# A minibinder for a CHRD domain-containing protein from Cytophagales

Target: MQKSLKKFTVLVIAALATVGMQSCEIEGPDQDDIVKYQATINSQNTVPRSTSSAQGSASLEYNKTTRMLTYNVTYQGLVPTAGHIHKAQPAWETGPVVIPFNNVGTSPITGSMQLDNELETLLRLGNLYINLHTAQYPAGEIRGQVLPVPINEP

Starting binder: MLKEIDRLYDEISYEPLSDEEVEEKAKKIEELYKKVYEAYKKRGDKTNQERIVVVALNRLGSFTEIAGEGFAERAENLVKELEQ

This is the structural model for those sequences.
Amino acid sequence: MQKSLKKFTVLVIAALATVGMQSCEIEGPDQDDIVKYQATINSQNTVPRSTSSAQGSASLEYNKTTRMLTYNVTYQGLVPTAGHIHKAQPAWETGPVVIPFNNVGTSPITGSMQLDNELETLLRLGNLYINLHTAQYPAGEIRGQVLPVPINEP
Amino acid sequence: MLKEIDRLYDEISYEPLSDEEVEEKAKKIEELYKKVYEAYKKRGDKTNQERIVVVALNRLGSFTEIAGEGFAERAENLVKELEQ
């Protein structure tokens, strides 16, 4: 169940480690990079599925040096009563809250949190999701997976 | 290719498709992820190789609730194939 995700992580790290022999600076001056993540938030990923037409999106940045995750979540078409980042293993299932949001009734929802090793790993592996809850959909009206942003698309 | 994957994903999610149509579109999604991965690999872009694997696992596995059993294993098999 979790093997493919851990194999995923191991292969990534191993490939990078074999590049540089002389120092720990395998990626050179970009080791302090902000890693960007995004979420498309709608009813398609909710469990159970909602029939909502509400939409949202998130931009997230992870600072690998400070371990600080910052997030900006926007939405329209709903009035959230609660919102969170959850973990799930596998990614398409449900799981517990790991980051509760404040001030969810005002878009954008913003905040930050320093991640421990577990949360950083879950973030990198795509095992975190954003869920916005309402009175009509207490299990979640719209949901979005927090996924890395590929760039320079072929 | 990524935009085409998004379109196919939306079709599976929202349109009343037969099992055969879902299978055809899922195969196309897998083919497109392989092409994207290989293009990053040819460029030596290891960072985006890794990112596309995470994205593919998530997107394909998410069909478990929409289109039925087997998509979890299908997502894992694609990742194994890419990581060879």

All structures here are computed rather than measured, and each change in binding reflects how a structure prediction model rates that variant's interface.

## V54S

Q: What does V54S do in the binder's third helix?

A: Predicted affinity is much lower, so the starting design remains the running best. Val54 rests against the target's Pro148. Ser54 instead touches Leu125 and hydrogen-bonds to the backbone of Arg124 and Leu125, while the binder's Asn58 loses its bonds to the target's Gly126 and Gln145. The new polar contacts apparently cannot replace what a nonpolar side chain provides here.

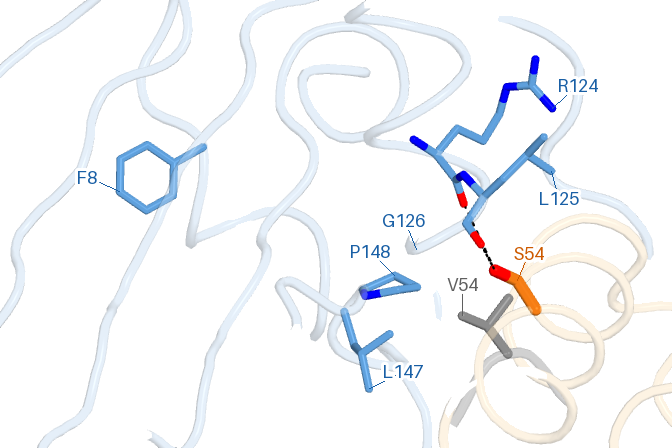
V54S near the target's Arg124, Leu125 and Pro148, with the old side chain in gray, the new one in orange and target residues in blue. Only one of the repeated predictions is pictured each time, with dashes for its possible hydrogen bonds; the description keeps to bonds found in a majority of the models.

## K80L

Q: How does K80L, in the fourth helix, fare?

A: It is computed to be unfavorable and is dropped. Neither Lys80 nor Leu80 keeps a lasting contact with the target. Elsewhere the binder's Glu50 gains a salt bridge to the target's Arg124, so the contacts do not explain the decline.

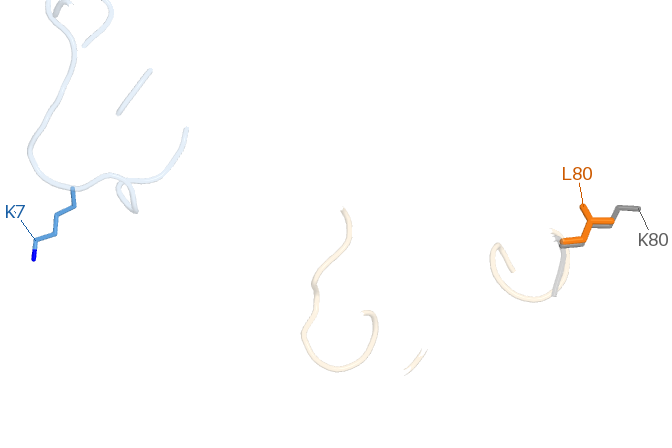
K80L, shown with the target's Lys7.

## T64V

Q: What follows from T64V in the third helix?

A: Predicted affinity is higher, and this variant becomes the running best. Thr64 only grazes the target's Trp92, whereas Val64 settles against it. Valine has nearly the same shape as threonine, with a methyl in place of the hydroxyl, which probably suits the aromatic ring better. The binder's Tyr14 also gains a hydrogen bond to the target's Asn42.

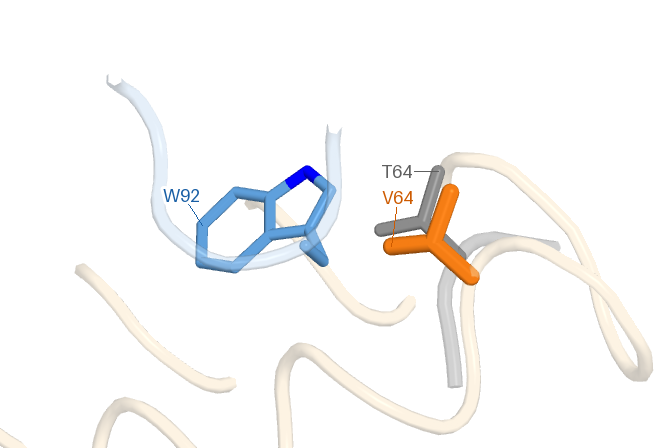
T64V beside the target's Trp92.

## N58D

Q: What is the effect of N58D, midway along the third helix?

A: The change is computed to be strongly unfavorable and is not kept. Asn58 hydrogen-bonds to the target's Gln145 and the backbone of Gly126, and leans on Leu147. With Asp58, the model cannot place the binder reliably. Aspartate is the same size but charged, and it cannot donate a hydrogen bond, so the amide's donor group is likely important.

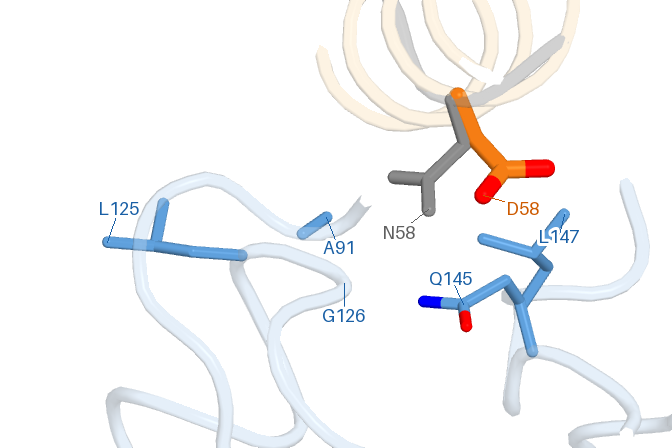
N58D laid onto the earlier design's pose, near the target's Gly126, Gln145 and Leu147.

## V54I

Q: How does V54I compare with the running best?

A: Predicted affinity is about the same, and valine stays. In the running best, Val54 touches the target's Leu125 and Pro148; Ile54 keeps only Leu125. The binder's Tyr9 and Asp10 gain contacts around the target's Gln44, while its Tyr14, Tyr40 and Arg43 each give up a contact. The site seems to tolerate a slightly larger branched, nonpolar residue without rewarding it.

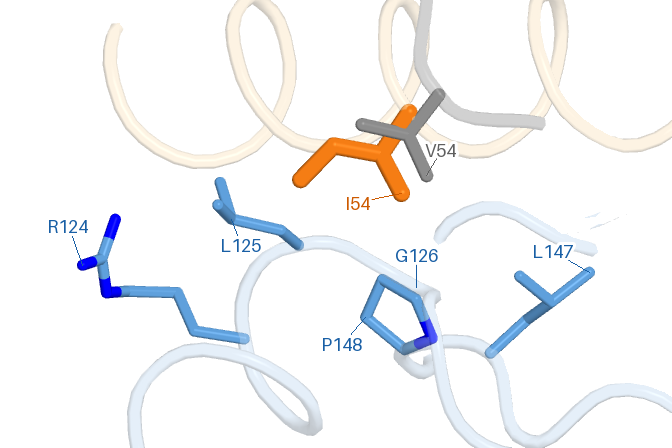
V54I with the target's Leu125, Leu147 and Pro148.

## Y14V

Q: What happens with Y14V in the first helix?

A: Predicted affinity falls, so tyrosine is retained. Tyr14 lies against the target's Gln44 and hydrogen-bonds to Asn42. Val14 hardly reaches Gln44, and the binder moves to a different position on the target. Valine lacks both the long ring and the hydroxyl, which may be what holds this part of the binder in place.

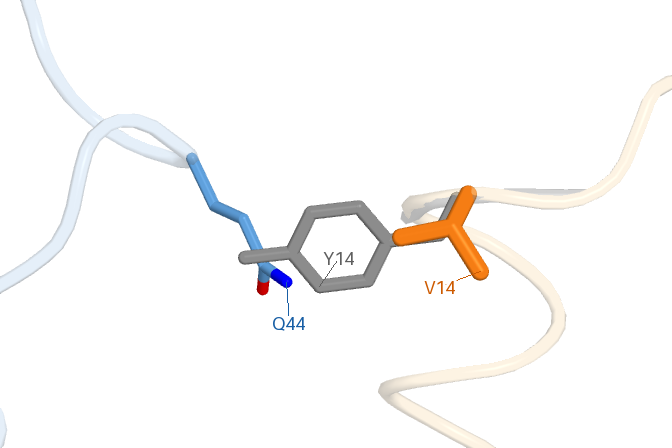
Y14V near the target's Gln44, with the old binder laid onto the new pose.

## R59P

Q: What does R59P do within the third helix?

A: It is computed to be highly unfavorable and is discarded. Arg59 has no persistent contact with the target, yet Pro59 leaves the model without a dependable complex. Proline lacks the backbone NH that a helix needs, so it probably distorts the helix right beside the binder's Asn58.

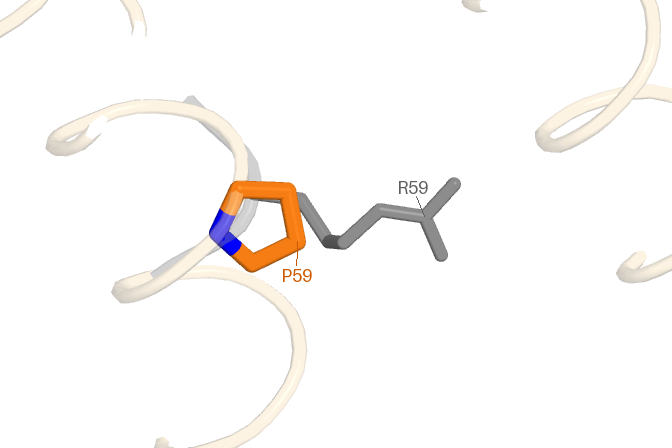
R59P laid onto the earlier design's pose, with no target residue close enough to draw.

## N48L

Q: What comes of N48L, early in the third helix?

A: The change is computed to be roughly neutral, and asparagine stays. Asn48 touches the target's Pro150 and Ile151 and hydrogen-bonds to the Ile151 backbone. Leu48 keeps the nonpolar contacts without the bond. The binder's Tyr9, Asp10 and Ser13 gain contacts with the target's Gln44 or Arg49, while its Tyr14 and Tyr40 lose some. Leucine's fit against two nonpolar residues may offset the missing bond.

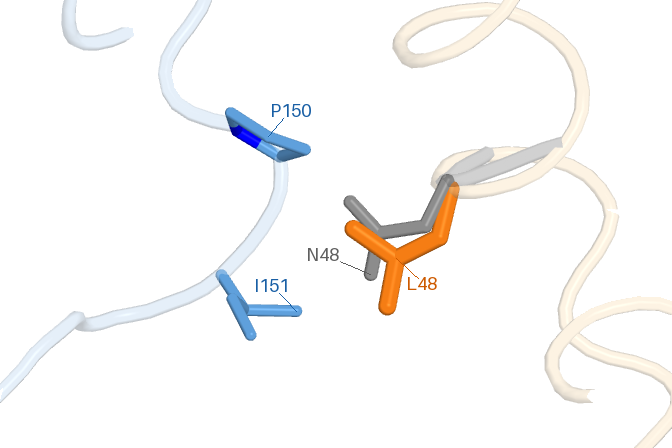
N48L beside the target's Pro150 and Ile151, with the old binder laid onto the new pose.

## V54S with Val64 present

Q: How does V54S behave in the binder carrying T64V?

A: Predicted affinity drops sharply, and the running best stands. Val54 sits against the target's Leu125 and Pro148, but with Ser54 no reliable arrangement of the two proteins emerges. This again suggests that a small polar side chain serves that nonpolar patch poorly.

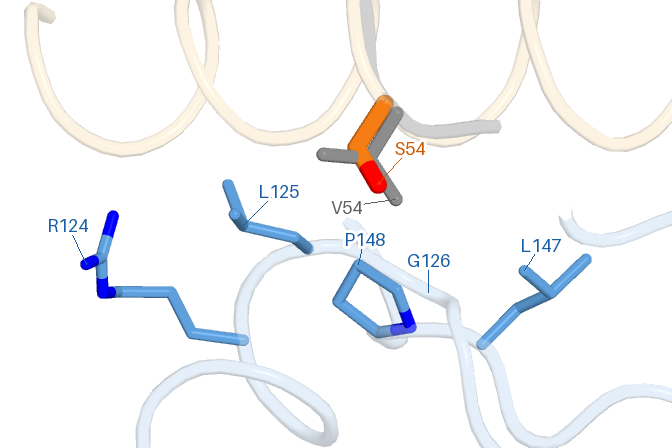
V54S laid onto the earlier design's pose, near the target's Leu125 and Pro148.

## R51L

Q: What is the result of R51L in the third helix?

A: It is computed to be very unfavorable and is left behind. Arg51 contacts the target's Pro148, and so does Leu51, so the contacts do not account for the loss. One possibility is that arginine's reach or flat end group provides something a shorter, branched side chain cannot.

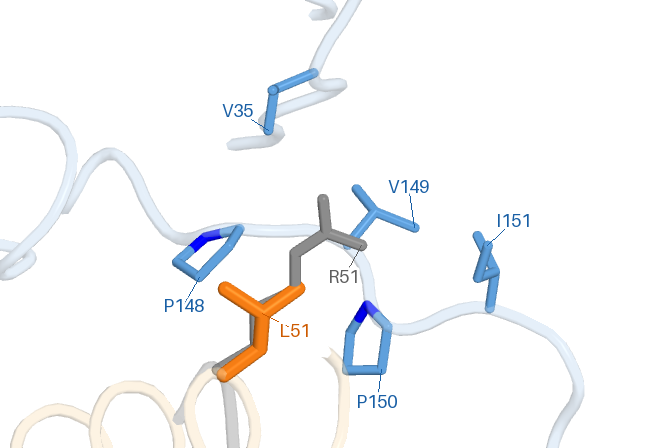
R51L with the target's Val35, Pro148 and Pro150.

## S13A

Q: How does S13A, in the first helix, turn out?

A: Predicted affinity is lower, so serine remains. Both Ser13 and Ala13 touch the target's Gln44, and no change in contacts explains the result. The hydroxyl may simply be a better neighbor for this polar loop.

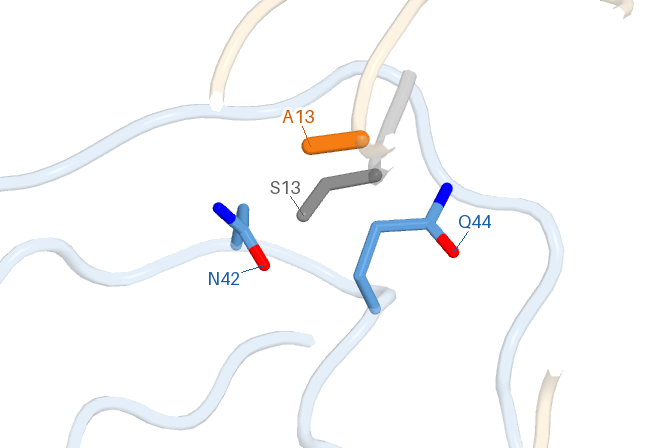
S13A near the target's Asn42 and Gln44, with the old binder laid onto the new pose.

## N48M

Q: What does N48M do to the predicted interface?

A: The change is computed to be unfavorable and is not adopted. Met48 still touches the target's Ile151, but loses Asn48's backbone bond there and its contact with Pro150. The binder's Tyr40 replaces its Arg43 in bonding to the target's Asn152 backbone, and Val54 comes off the target's Pro148. Since leucine also lacked the bond to Ile151 at little cost, methionine's poorer fit against Pro150 is the likelier problem.

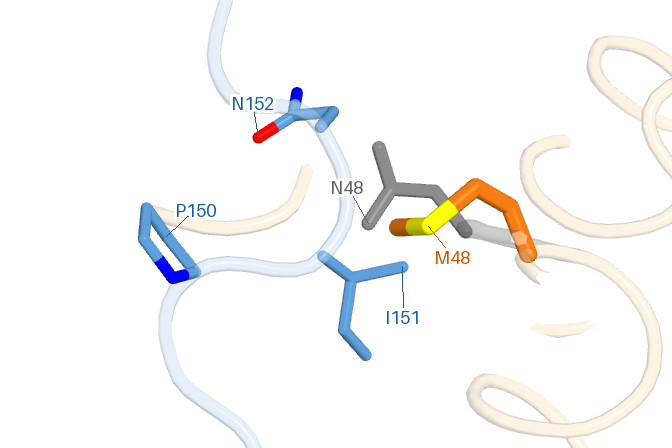
N48M beside the target's Pro150, Ile151 and Asn152.

## R51F

Q: What is the effect of R51F?

A: Predicted affinity rises, and Phe51 joins Val64 in the running best. Where Arg51 touches only the target's Pro148, Phe51 also reaches Val35 and Pro150. The binder's Glu50 and Ile52 gain contacts with the target's Arg124 and Pro150, respectively. Aromatic rings stack well against proline, and given leucine's result, the broad flat shape probably matters more than hydrophobicity alone.

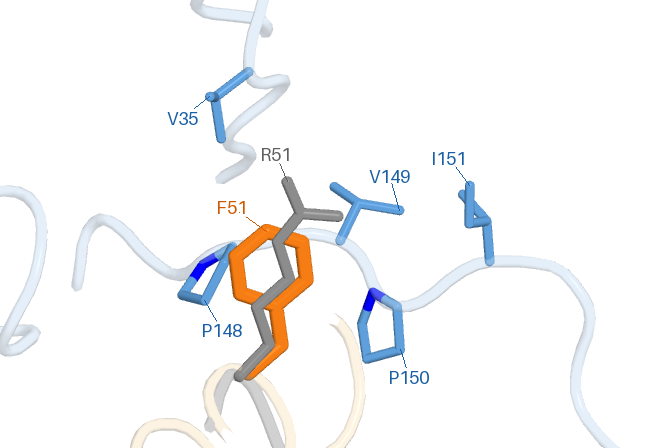
R51F with the target's Val35, Pro148 and Pro150.

## V54K

Q: How does V54K fare?

A: It is computed to be strongly unfavorable, and valine is kept. Val54's contacts with the target's Leu125 and Pro148 give way to a complex the model cannot settle on. Lysine would bring a long, charged side chain to a nonpolar patch close to the target's Arg124, which is likely a mismatch in both size and charge.

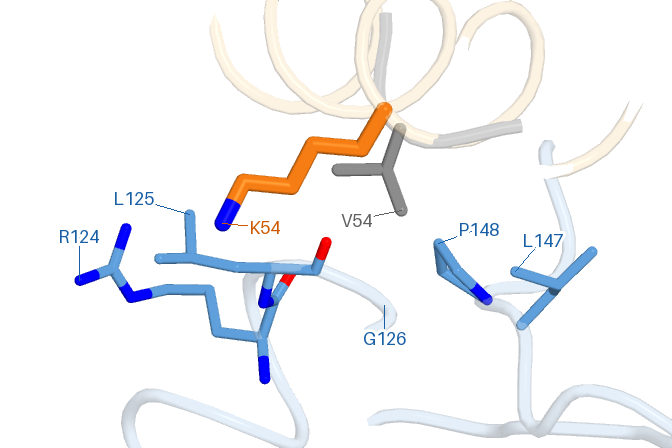
V54K laid onto the earlier design's pose, near the target's Arg124, Leu125 and Pro148.

## V54S with Phe51 and Val64 present

Q: What does V54S do in the binder that also carries R51F?

A: Predicted affinity is far lower, leaving the running best unchanged. Ser54 keeps valine's contacts with the target's Leu125 and Pro148 and adds hydrogen bonds to the backbone of Arg124, Leu125 and Gly126. The binder's Asn58 and Arg59 gain contacts too. Its Ser13 and Tyr14 no longer rest against the target's Gln44, though Ser13 now hydrogen-bonds to it. Extra bonds need not mean a better interface: serine probably covers the nonpolar patch less well, and its hydroxyl must shed water to sit there.

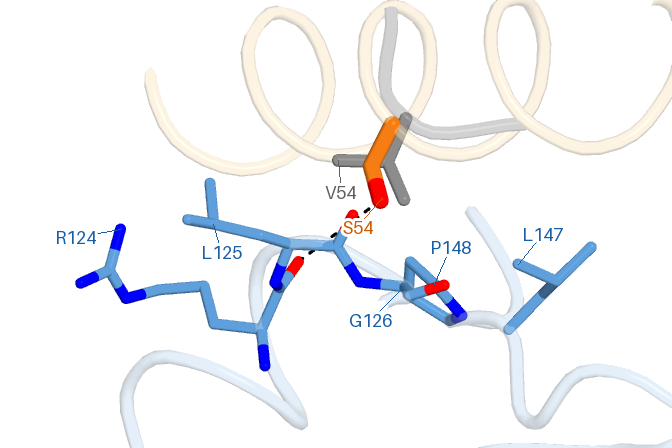
V54S beside the target's Arg124, Leu125, Gly126 and Pro148.

## S62L

Q: What follows from S62L in the third helix?

A: The change is computed to be unfavorable and is set aside. Ser62 only brushes the target's Asn45 and Trp92. Leu62 presses against both and against Gln145, while the binder's Ile52 loses touch with the target's Pro150. Leucine may crowd this partly polar spot, covering amides it cannot hydrogen-bond to.

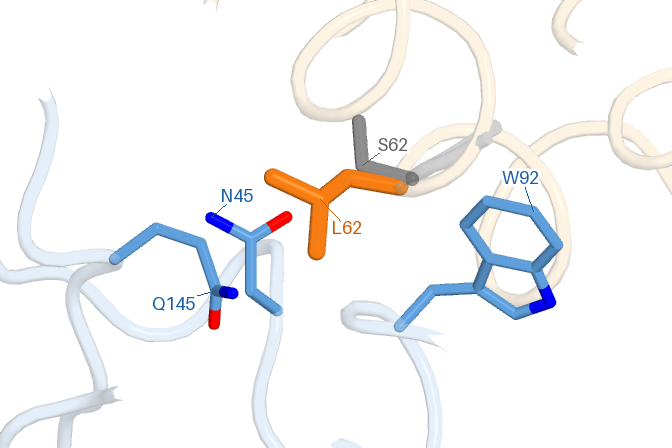
S62L among the target's Asn45, Trp92 and Gln145.

## E65H

Q: What happens with E65H, late in the third helix?

A: Predicted affinity is higher, and His65 is carried forward. Glu65 touches the target's Val47 and Arg49. His65 keeps Val47 and hydrogen-bonds to Glu93 and the Trp92 backbone. Histidine can donate hydrogen bonds where glutamate cannot, and the change removes a negative charge near Glu93, both plausible reasons for the gain. The binder's Tyr9 and Ser13 also gain contacts with the target's Gln44, while its Phe51 and Ile52 leave Pro150 and its Met1 loses a backbone bond to Glu153.

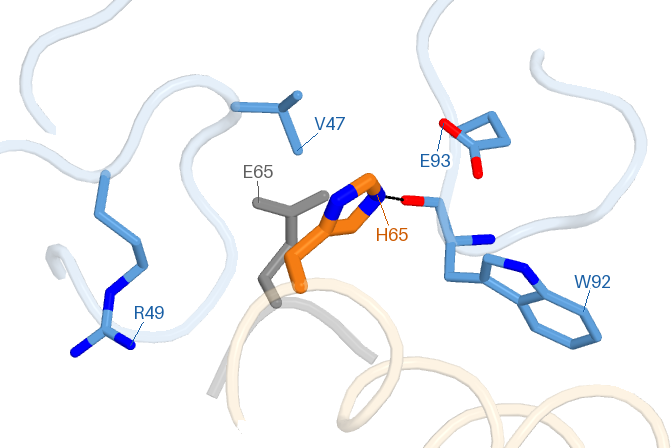
E65H with the target's Val47, Arg49, Trp92 and Glu93.

## The design with R51F/T64V/E65H

The best design overall carries R51F/T64V/E65H. Its predicted affinity is much higher than that of the starting binder, and its interface is modelled with confidence.

Final binder: MLKEIDRLYDEISYEPLSDEEVEEKAKKIEELYKKVYEAYKKRGDKTNQEFIVVVALNRLGSFVHIAGEGFAERAENLVKELEQ

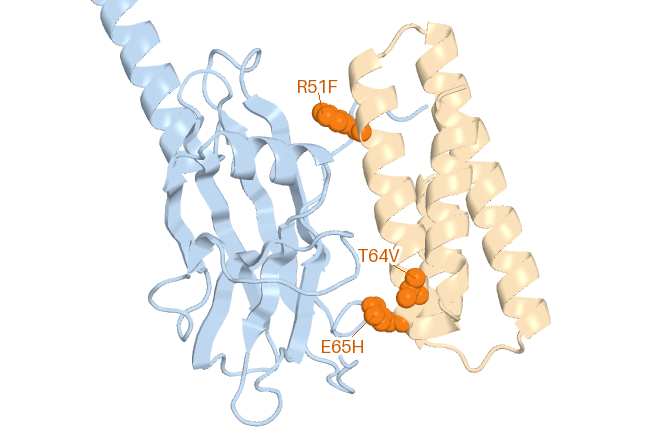
The whole final complex, with the target in pale blue, the binder in pale orange and the side chains that differ from the start as orange spheres.

## What this target wants from a binder

The predictions favor an interface built around the binder's third helix. They prefer an aromatic ring at 51 against the target's Val35 and Pro148, valine or isoleucine at 54 against Leu125, and asparagine at 58 to bond with Gly126 and Gln145. Near the target's Trp92 and Glu93, they favor a small nonpolar residue at 64 and histidine, a hydrogen-bond donor, at 65. Position 48 accepts asparagine or leucine against the target's Pro150 and Ile151.

On the first helix, the predictions favor the hydroxyl-bearing Ser13 and Tyr14 facing the target's Gln44 loop. The binder's Val36, Ala39, Tyr40 and Arg43 meet the target's tail from Asn152 to Pro154, though none of them was varied.

The predictions disfavor serine or lysine at 54, aspartate at 58, proline at 59, methionine at 48, and leucine at 51, 62 or 80. Across these variants, a side chain that matches its patch in shape and polarity is predicted to do better than one that merely adds contacts.